# A helical minibinder against a MarR-family regulator

The target is a MarR-family DNA-binding transcriptional regulator from Eubacteriales. Its site is a long, mostly helical surface, rich in aromatic and aliphatic side chains.

Target sequence: MKDKTREIMGEFLELIEVVANGKRKILDFGDDMVFYRGEIHMIKVIGDHSGIYISELARHFNITRAVVSKTIIKLERNGFVRKEEDPSDRKRVCLYLTERGKEAYEAHNTFHLVNDKNIYQFLEGLEDDDLDIVKAFMVKVNEMVKNHF

Starting binder, 83 residues: SSTRRRLRILFMVLVLIKIMALAELIFEAVFNGKDVSDIRKKEEELNEYADEYNEALKKGDEEALRRLARKMVRAIRKIKKQL

Folding the sequences together gives this model.
Amino acid sequence: MKDKTREIMGEFLELIEVVANGKRKILDFGDDMVFYRGEIHMIKVIGDHSGIYISELARHFNITRAVVSKTIIKLERNGFVRKEEDPSDRKRVCLYLTERGKEAYEAHNTFHLVNDKNIYQFLEGLEDDDLDIVKAFMVKVNEMVKNHF
Amino acid sequence: SSTRRRLRILFMVLVLIKIMALAELIFEAVFNGKDVSDIRKKEEELNEYADEYNEALKKGDEEALRRLARKMVRAIRKIKKQL
Repeated sequence: MKDKTREIMGEFLELIEVVANGKRKILDFGDDMVFYRGEIHMIKVIGDHSGIYISELARHFNITRAVVSKTIIKLERNGFVRKEEDPSDRKRVCLYLTERGKEAYEAHNTFHLVNDKNIYQFLEGLEDDDLDIVKAFMVKVNEMVKNHF
Repeated sequence: SSTRRRLRILFMVLVLIKIMALAELIFEAVFNGKDVSDIRKKEEELNEYADEYNEALKKGDEEALRRLARKMVRAIRKIKKQL
């Protein structure tokens, strides 16, 4: 029993140390992961809505066109996204995924299909009393994370 | 006992959270141009261990639970080391 508790706390503390490197880093998986997470979400929306305008993407994320444009420049430079002028309105820019962008899109979709399902399937297999314990534990996890930032 | 079983459930929760966090770090590695083929193989092994751990939980197989917990911890550390 004490050995298993020590192992669980060891894994928990390791995860918390990653979180404690920066509040935003863990929610967005580090400095590069902050851009990665935000970039992954933009890649997902562009993949779901091929040809989307920068203005539409800005509305989707409730941020300015300037912020979107900055991120798109980075994604284009790194080979994930390409821009095209709208033939019917040259002031509008359509966004498309490159082959590399589509690979990231598909990998992210696969990640969620597998990992979200595995987590839900495990939780659905638990009795209500067990779910109460897991919930209480996760509340404690969040409190510890909050207190370390 | 019920206490021991509950601790094993919480361990599985932590492993699942860690697996999700590692998968996002693998996304970062791909964006940075890393070859993740070896890491993906270890990720597959980790997911298999997690499935076996869940089955061992249902059976109350103490020996399997201890063995699989060690395997999962080592697999997680190996993946992090390569990232």

The binder's first helix runs from the target's Asp130, across a hydrophobic patch around Phe122 and Phe137, past Phe111, to a pocket lined by Ile40, Ile43 and Phe80. All structures and effects on binding here are computed predictions, not measurements. Each step mutates the incumbent, the best design so far, and only an improvement is carried forward.

## Along the first helix

Step 1 is Arg6→Glu/Lys18→Arg. Binder Arg6 rests on target Ile133, and Lys18 has no steady partner. So mutated, the binder is predicted to bind less readily. Glu6 still meets Ile133, but the pose shifts and binder Leu10 leaves target Val134. An acid near the target's Asp130 may be unwelcome.

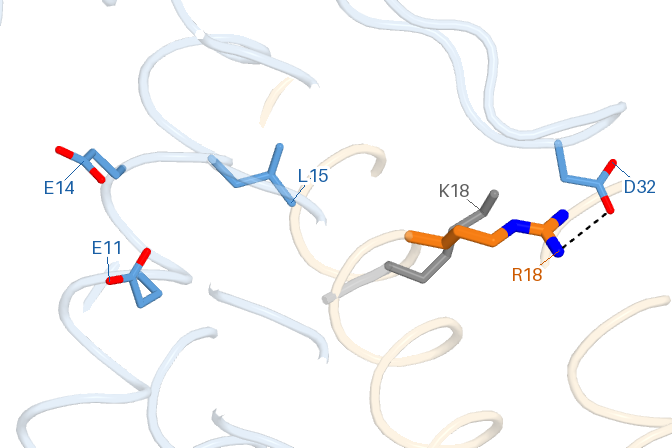
Lys18→Arg, with the old side chain gray, the new one orange, and target Glu11, Glu14, Leu15 and Asp32 blue. These views use one predicted model apiece and draw its polar contacts as dashes; the text goes by what most predictions agree on, which may be fewer bonds.

Step 2, Arg5→Lys/Leu65→Val, alters the binder's salt bridge to target Asp130 and a third-helix residue outside the interface. If it were adopted, predicted binding would be essentially untouched. Lys5 keeps the bridge, suggesting that either positive side chain serves.

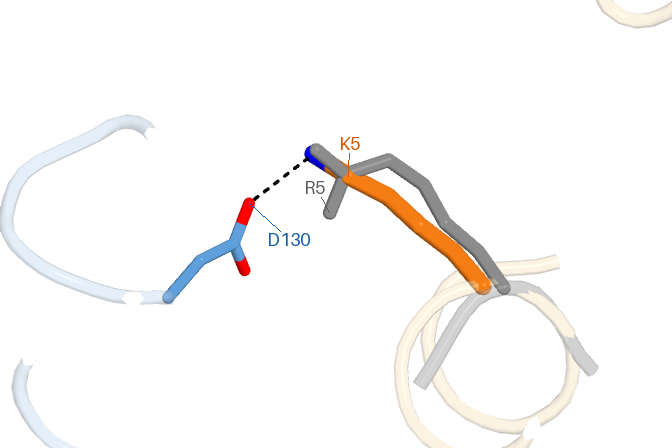
Arg5→Lys beside target Asp130, with the old binder laid onto the new pose.

Step 3 is Glu24→Lys/Ala29→Val, where Glu24 lies against target Phe111 and Ala29 makes no lasting contact. Applied to the incumbent, it yields a far looser binder in prediction. No reliable pose emerges, so contacts cannot tell whether the charge reversal or the added bulk is responsible.

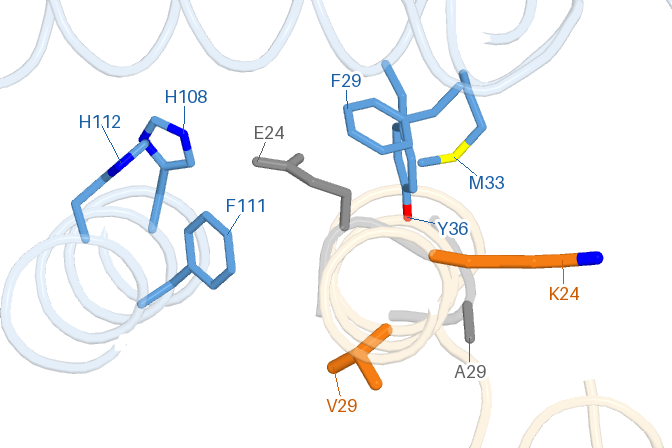
Glu24→Lys/Ala29→Val laid onto the earlier pose, near target Tyr36, His108, Phe111 and His112.

## The patch around target Ile119 and Phe122

Step 4 builds Met12→Gln/Met20→Gln, replacing methionines that touch target Phe122 and Ile119, respectively. The variant is the stronger predicted binder and becomes the incumbent. Both glutamines keep those partners, Gln20 adds target Ile16, and binder Val13 and Tyr53 reach Phe122. Glutamine offers similar reach with a polar tip, which may suit partly exposed positions, though neither mutation is tested alone.

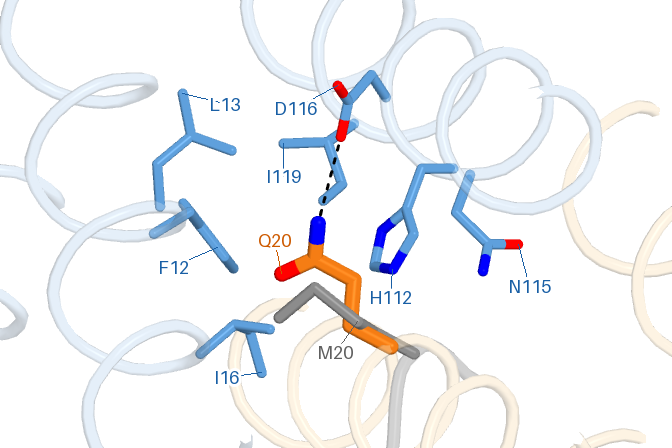
Met20→Gln among target Phe12, Ile16, His112, Asn115 and Ile119.

Step 5 is Val13→Glu/Gln20→Met. Binder Val13 nestles among target Phe12, Phe122, Val134 and Phe137, while Gln20 meets Ile16 and Ile119. The predicted effect is severely detrimental, leaving no dependable pose. Burying a charge in that hydrophobic cluster is the likely problem, perhaps compounded by undoing part of step 4.

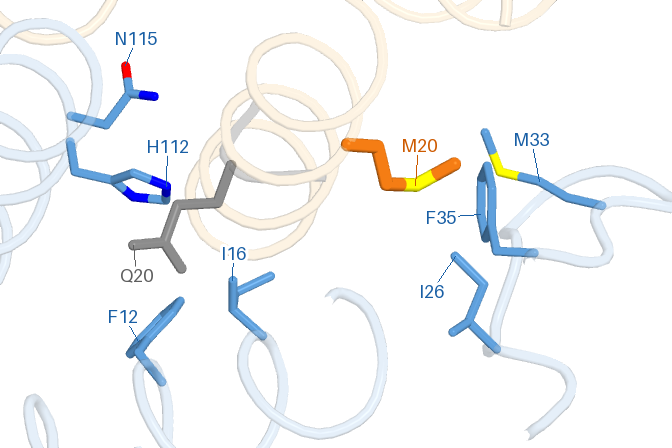
Gln20→Met laid onto the earlier pose, with target Phe12, Ile16, His112 and Asn115.

Step 6, Gln20→Ile/Asn47→Phe, replaces the same glutamine and a second-helix residue touching target Val114. The binder is now expected to bind less readily. Ile20 keeps the glutamine's partners and adds target Phe12, but Phe47 only grazes Asn115 and Asn118, and binder Val13 loses Phe122. The result fits a preference for polarity at position 20, although Phe47 could also explain it.

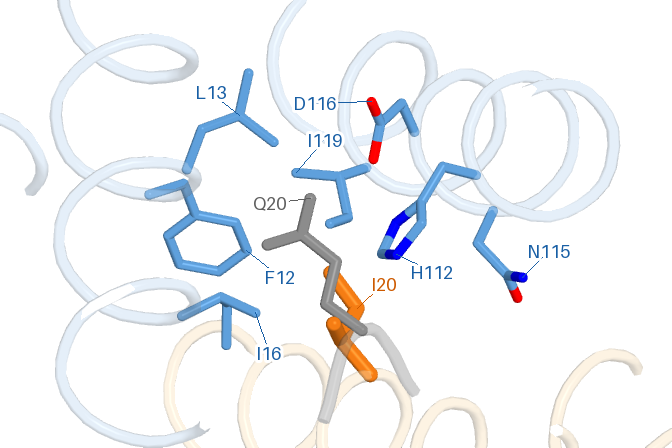
Gln20→Ile among target Phe12, Ile16, Asn115 and Ile119.

Step 7 is Leu16→Tyr/Ile19→Leu. Binder Leu16 sits on target Ile119 and Phe122, and Ile19 brushes Asn115. Were these mutations kept, predicted binding would hardly move. Tyr16 adds target Phe12 and Asn118, while hydrogen bonds to target Lys74 and Asn78 disappear farther along. Position 16 seems to have room for a ring, with no evident benefit.

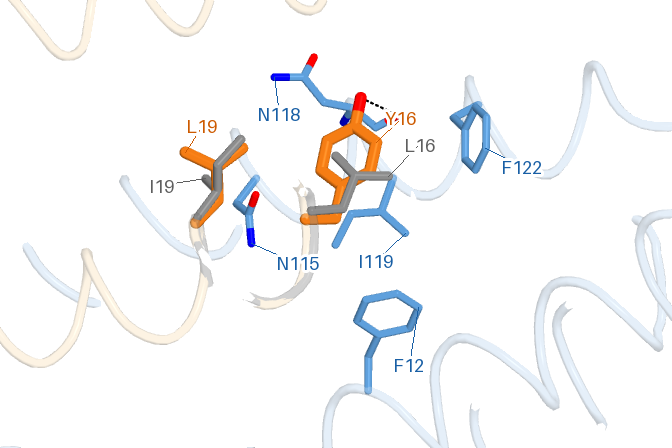
Leu16→Tyr/Ile19→Leu against target Phe12, Asn115, Asn118, Ile119 and Phe122.

Step 8, Val13→Ala/Val30→Leu, shrinks the valine in the hydrophobic cluster and enlarges one touching target Phe80. It yields a binder modelled as roughly equivalent to the incumbent. Ala13 retains only target Phe122 and Phe137, and Leu30 finds no steady partner. A smaller nonpolar residue appears tolerable at position 13.

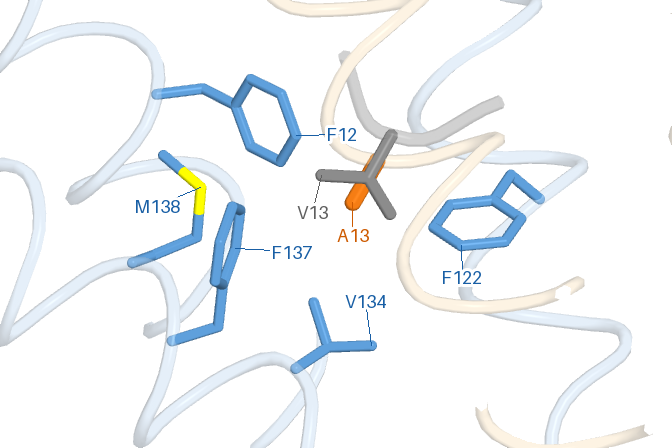
Val13→Ala among target Phe12, Phe122, Val134, Phe137 and Met138.

## The target's Tyr36 loop and Asp130 helix

Step 9 builds Arg5→Lys/Glu28→Asp. Binder Arg5 pairs with target Asp130, and Glu28 pairs with target Arg37 while lying near the like-charged Glu39. The variant is predicted to be neither stronger nor weaker. Lys5 holds its bridge, and Asp28 switches to target Arg24, still close to Glu39. Conserving both charges probably leaves the balance much as it was.

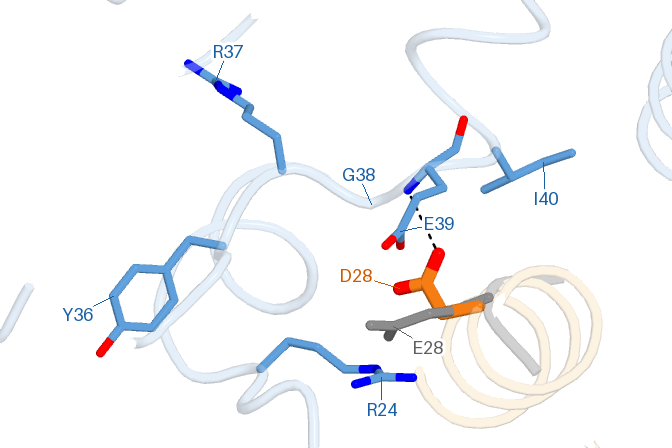
Glu28→Asp with target Arg24, Tyr36, Arg37 and Glu39.

Step 10 is Leu10→Lys/Leu16→Ala. Binder Leu10 covers target Ile133 and Phe137, and Leu16 covers Ile119 and Phe122. The computed effect is strongly unfavorable, and the binder cannot be placed with confidence. Charging one hydrophobic contact while truncating another plausibly removes too much packing, but their shares are unknown.

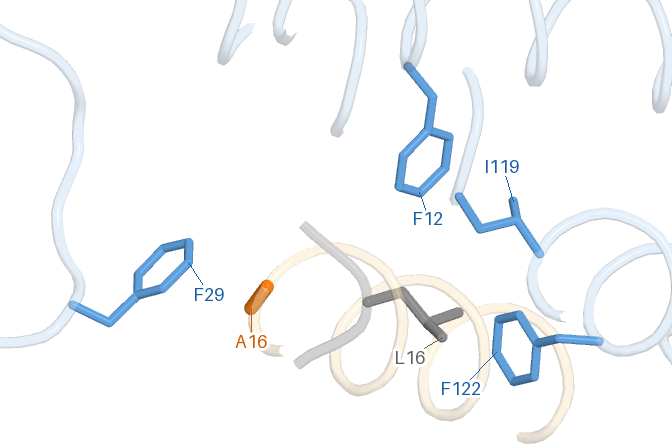
Leu16→Ala laid onto the earlier pose, near target Phe12, Phe29, Ile119 and Phe122.

Step 11, Leu25→Asp/Glu28→Leu, replaces a leucine that skims target Met33 and the glutamate paired with target Arg37. The binder is predicted to bind about as before. Asp25 takes over the Arg37 bridge, and Leu28 settles against target Phe35, Tyr36 and Ile40. Moving the acid one helical turn may compensate for its removal at position 28.

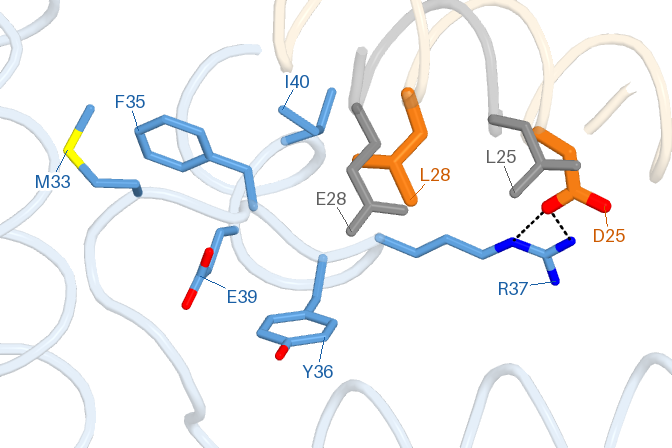
Leu25→Asp/Glu28→Leu beside target Met33, Phe35, Tyr36, Arg37 and Ile40.

## The pocket at target Phe80

Step 12 is Ile9→Leu/Glu24→Gln/Phe31→Trp. In the incumbent, Ile9 touches target Leu126 and Asp130, and Glu24 hydrogen-bonds to target His108 and His112. Phe31 fills the pocket formed by target Glu39, Ile40, Ile43, Leu75, Phe80 and Ala104. If these mutations were made, predicted binding would be badly compromised. Leu9 gains neighbors, but Gln24 loses its hydrogen bonds and Trp31 keeps only Phe80 and Ala104. An oversized ring and the lost histidine bonds are both plausible causes.

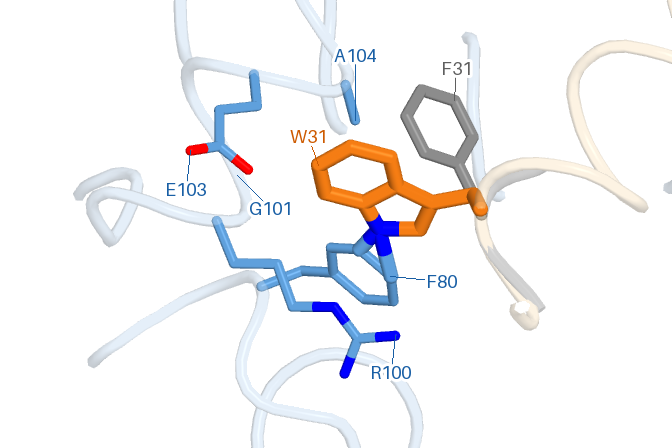
Phe31→Trp near target Phe80, Arg100 and Ala104, with the old binder laid onto the new pose.

Step 13, Phe31→Leu/Glu43→Leu, changes the pocket residue and a second-helix glutamate lying on target Phe111. It yields a tighter predicted binder, which becomes the incumbent. Leu31 keeps the pocket contacts except Ala104, along with a backbone hydrogen bond to target Asn78. Leu43 has no steady partner, but binder Phe27 regains Phe111 and Glu28 hydrogen-bonds to the backbone of target Glu39 and Ile40. A smaller pocket residue may let the helix seat better, though Leu43 could contribute.

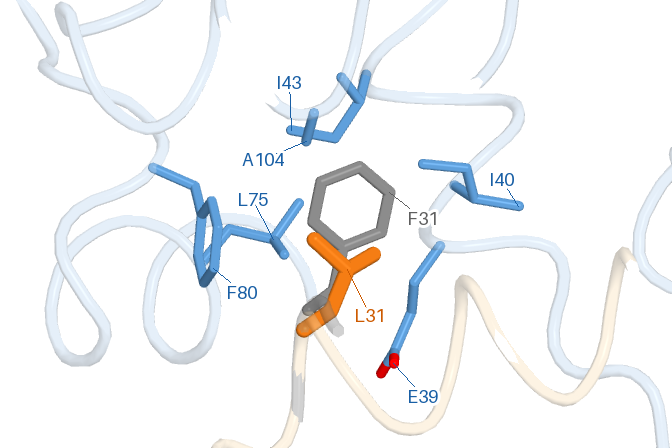
Phe31→Leu among target Glu39, Ile40, Ile43, Leu75, Phe80 and Ala104.

Step 14 builds Leu31→Trp/Leu43→Gly, replacing both new leucines, one in the pocket and one clear of the target. This variant is the weaker binder in prediction. The pose shifts, Trp31 leaves target Ile40 and Ile43 for Lys74 and Arg100, and binder Phe27 loses target Ala107 and His108. Tryptophan again seems too large, and glycine may also destabilize the second helix.

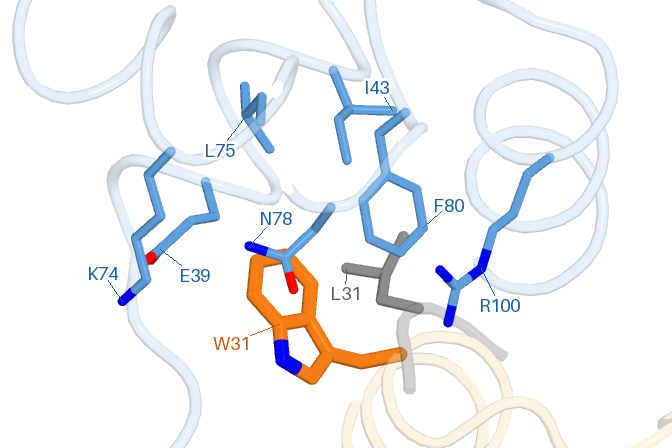
Leu31→Trp with target Glu39, Lys74, Leu75, Asn78, Phe80 and Arg100.

## The Phe137 and Phe80 sides of the site

Step 15 is Arg5→His/Leu10→Gln, at the salt bridge to target Asp130 and the contact with target Ile133 and Phe137. Its predicted effect is very damaging, and no trustworthy pose results. Mostly neutral histidine is probably a poor partner for Asp130. Together with step 10, the result also suggests that position 10 needs to stay nonpolar.

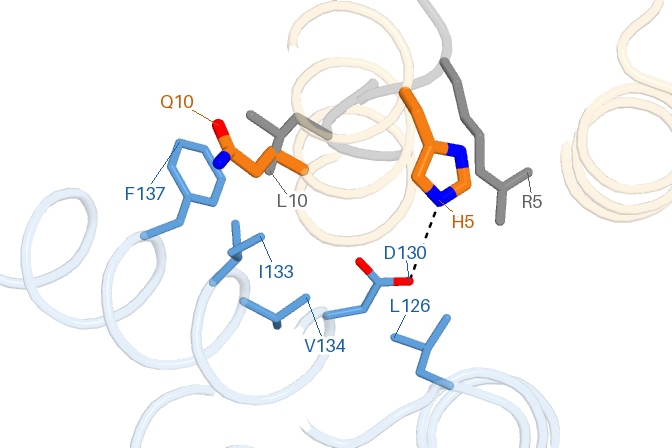
Arg5→His/Leu10→Gln with target Leu126, Asp130, Ile133, Val134 and Phe137.

Step 16 is Val13→Met/Lys80→His. Binder Val13 now contacts target Phe122, Val134, Phe137 and Met138, and Lys80 pairs with target Asp28. With both mutations, the binder is expected to bind much as before. Met13 trades Phe122 and Phe137 for target Phe12, and the Asp28 bridges from binder positions 18 and 80 vanish. The cluster appears flexible about size, and those bridges look dispensable.

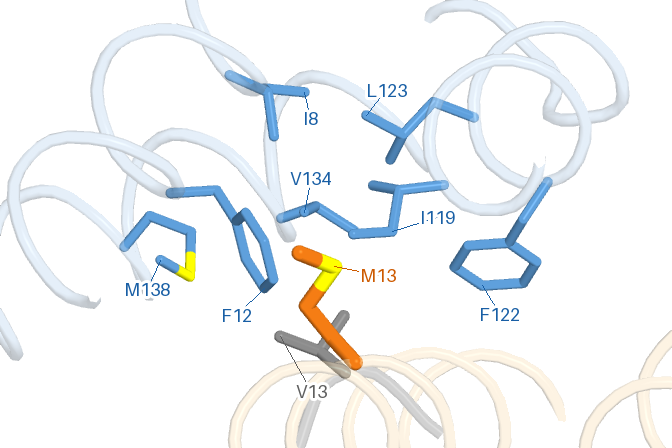
Val13→Met among target Phe12, Phe122, Val134 and Met138.

Step 17, Arg6→Trp/Leu31→Phe, replaces the arginine on target Ile133 and the leucine in the pocket. If it were adopted, predicted binding would suffer. Trp6 keeps Ile133 and hydrogen-bonds to target Asp130, and Phe31 recovers Ala104, while binder Glu28 stops packing against target Ile40. These contacts do not clearly explain the decline, but it agrees with a preference for leucine at position 31.

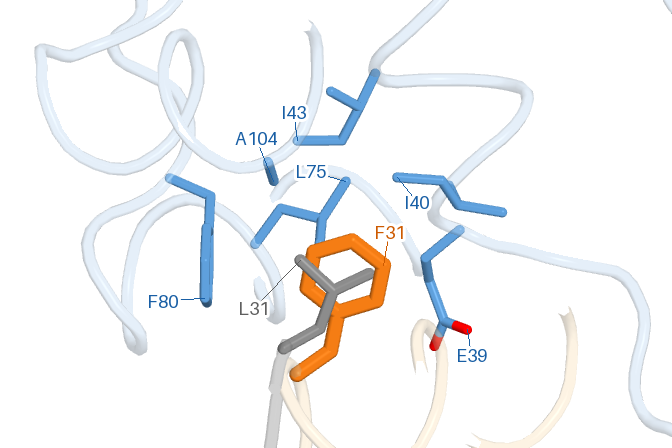
Leu31→Phe among target Glu39, Ile40, Ile43, Leu75, Phe80 and Ala104.

Step 18 is Ala21→Val/Val30→Leu/Asp51→Ser. The old residues only graze the target: Ala21 at Ile26, Val30 at Phe80 and Arg100, and Asp51 at Asn118. Applied together, the mutations yield a tighter predicted binder and are kept. Leu30 rests on Phe80, Val21 has no steady partner, and Ser51 skims target Asn118 and Gln121. Binder Ile9, Leu43 and Asn47 gain contacts with target Phe122, Phe111 and Asn118, respectively. Since Leu30 brings no net gain in step 8, the benefit may depend on its context or on the other mutations.

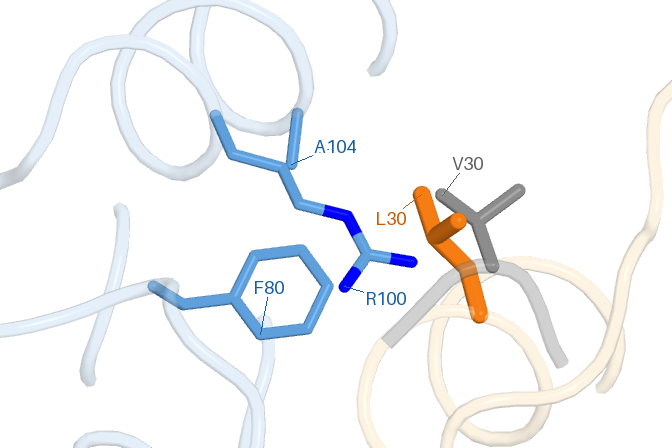
Val30→Leu beside target Phe80, Arg100 and Ala104.

## What the site favors

The best design comes from step 18 and carries Met12→Gln/Met20→Gln/Ala21→Val/Val30→Leu/Phe31→Leu/Glu43→Leu/Asp51→Ser. It is predicted to bind far better than the starting design, with a confidently modelled interface.

Final sequence: SSTRRRLRILFQVLVLIKIQVLAELIFEALLNGKDVSDIRKKLEELNEYASEYNEALKKGDEEALRRLARKMVRAIRKIKKQL

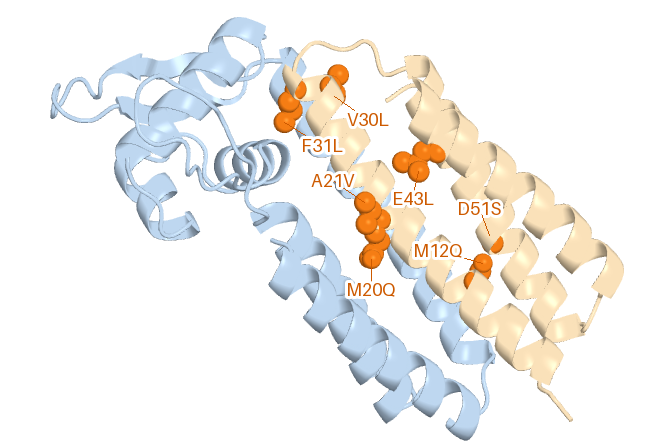
The whole final complex, with the target pale blue, the binder pale orange and the mutated side chains as orange spheres.

The predictions favor a long helix whose nonpolar face, Ile9, Leu10, Val13, Leu14, Leu16 and Ile17, covers the target's Phe122 and Phe137 patch. Binder position 13 tolerates alanine or methionine, and position 16 tolerates tyrosine. Alongside that face, glutamines at 12 and 20 are favored as a pair over methionines. Farther along, binder Phe27 lies on target Ile40, Ala107 and His108, and leucine is the preferred pocket residue of those tried at 31, with Leu30 beside it on target Phe80. The second helix adds contacts with target Phe111, Asn118 and Phe122.

Among polar contacts, the predictions favor arginine or lysine at binder position 5 for target Asp130, and glutamate at 24 for target His108 and His112. Position 28 is more permissive.

They disfavor designs with a charged or polar residue at 10, an acid at 13, alanine at 16, tryptophan at 31, or a replacement for Arg6 or Glu24. Every step combines mutations, so each of these single-position preferences remains an inference.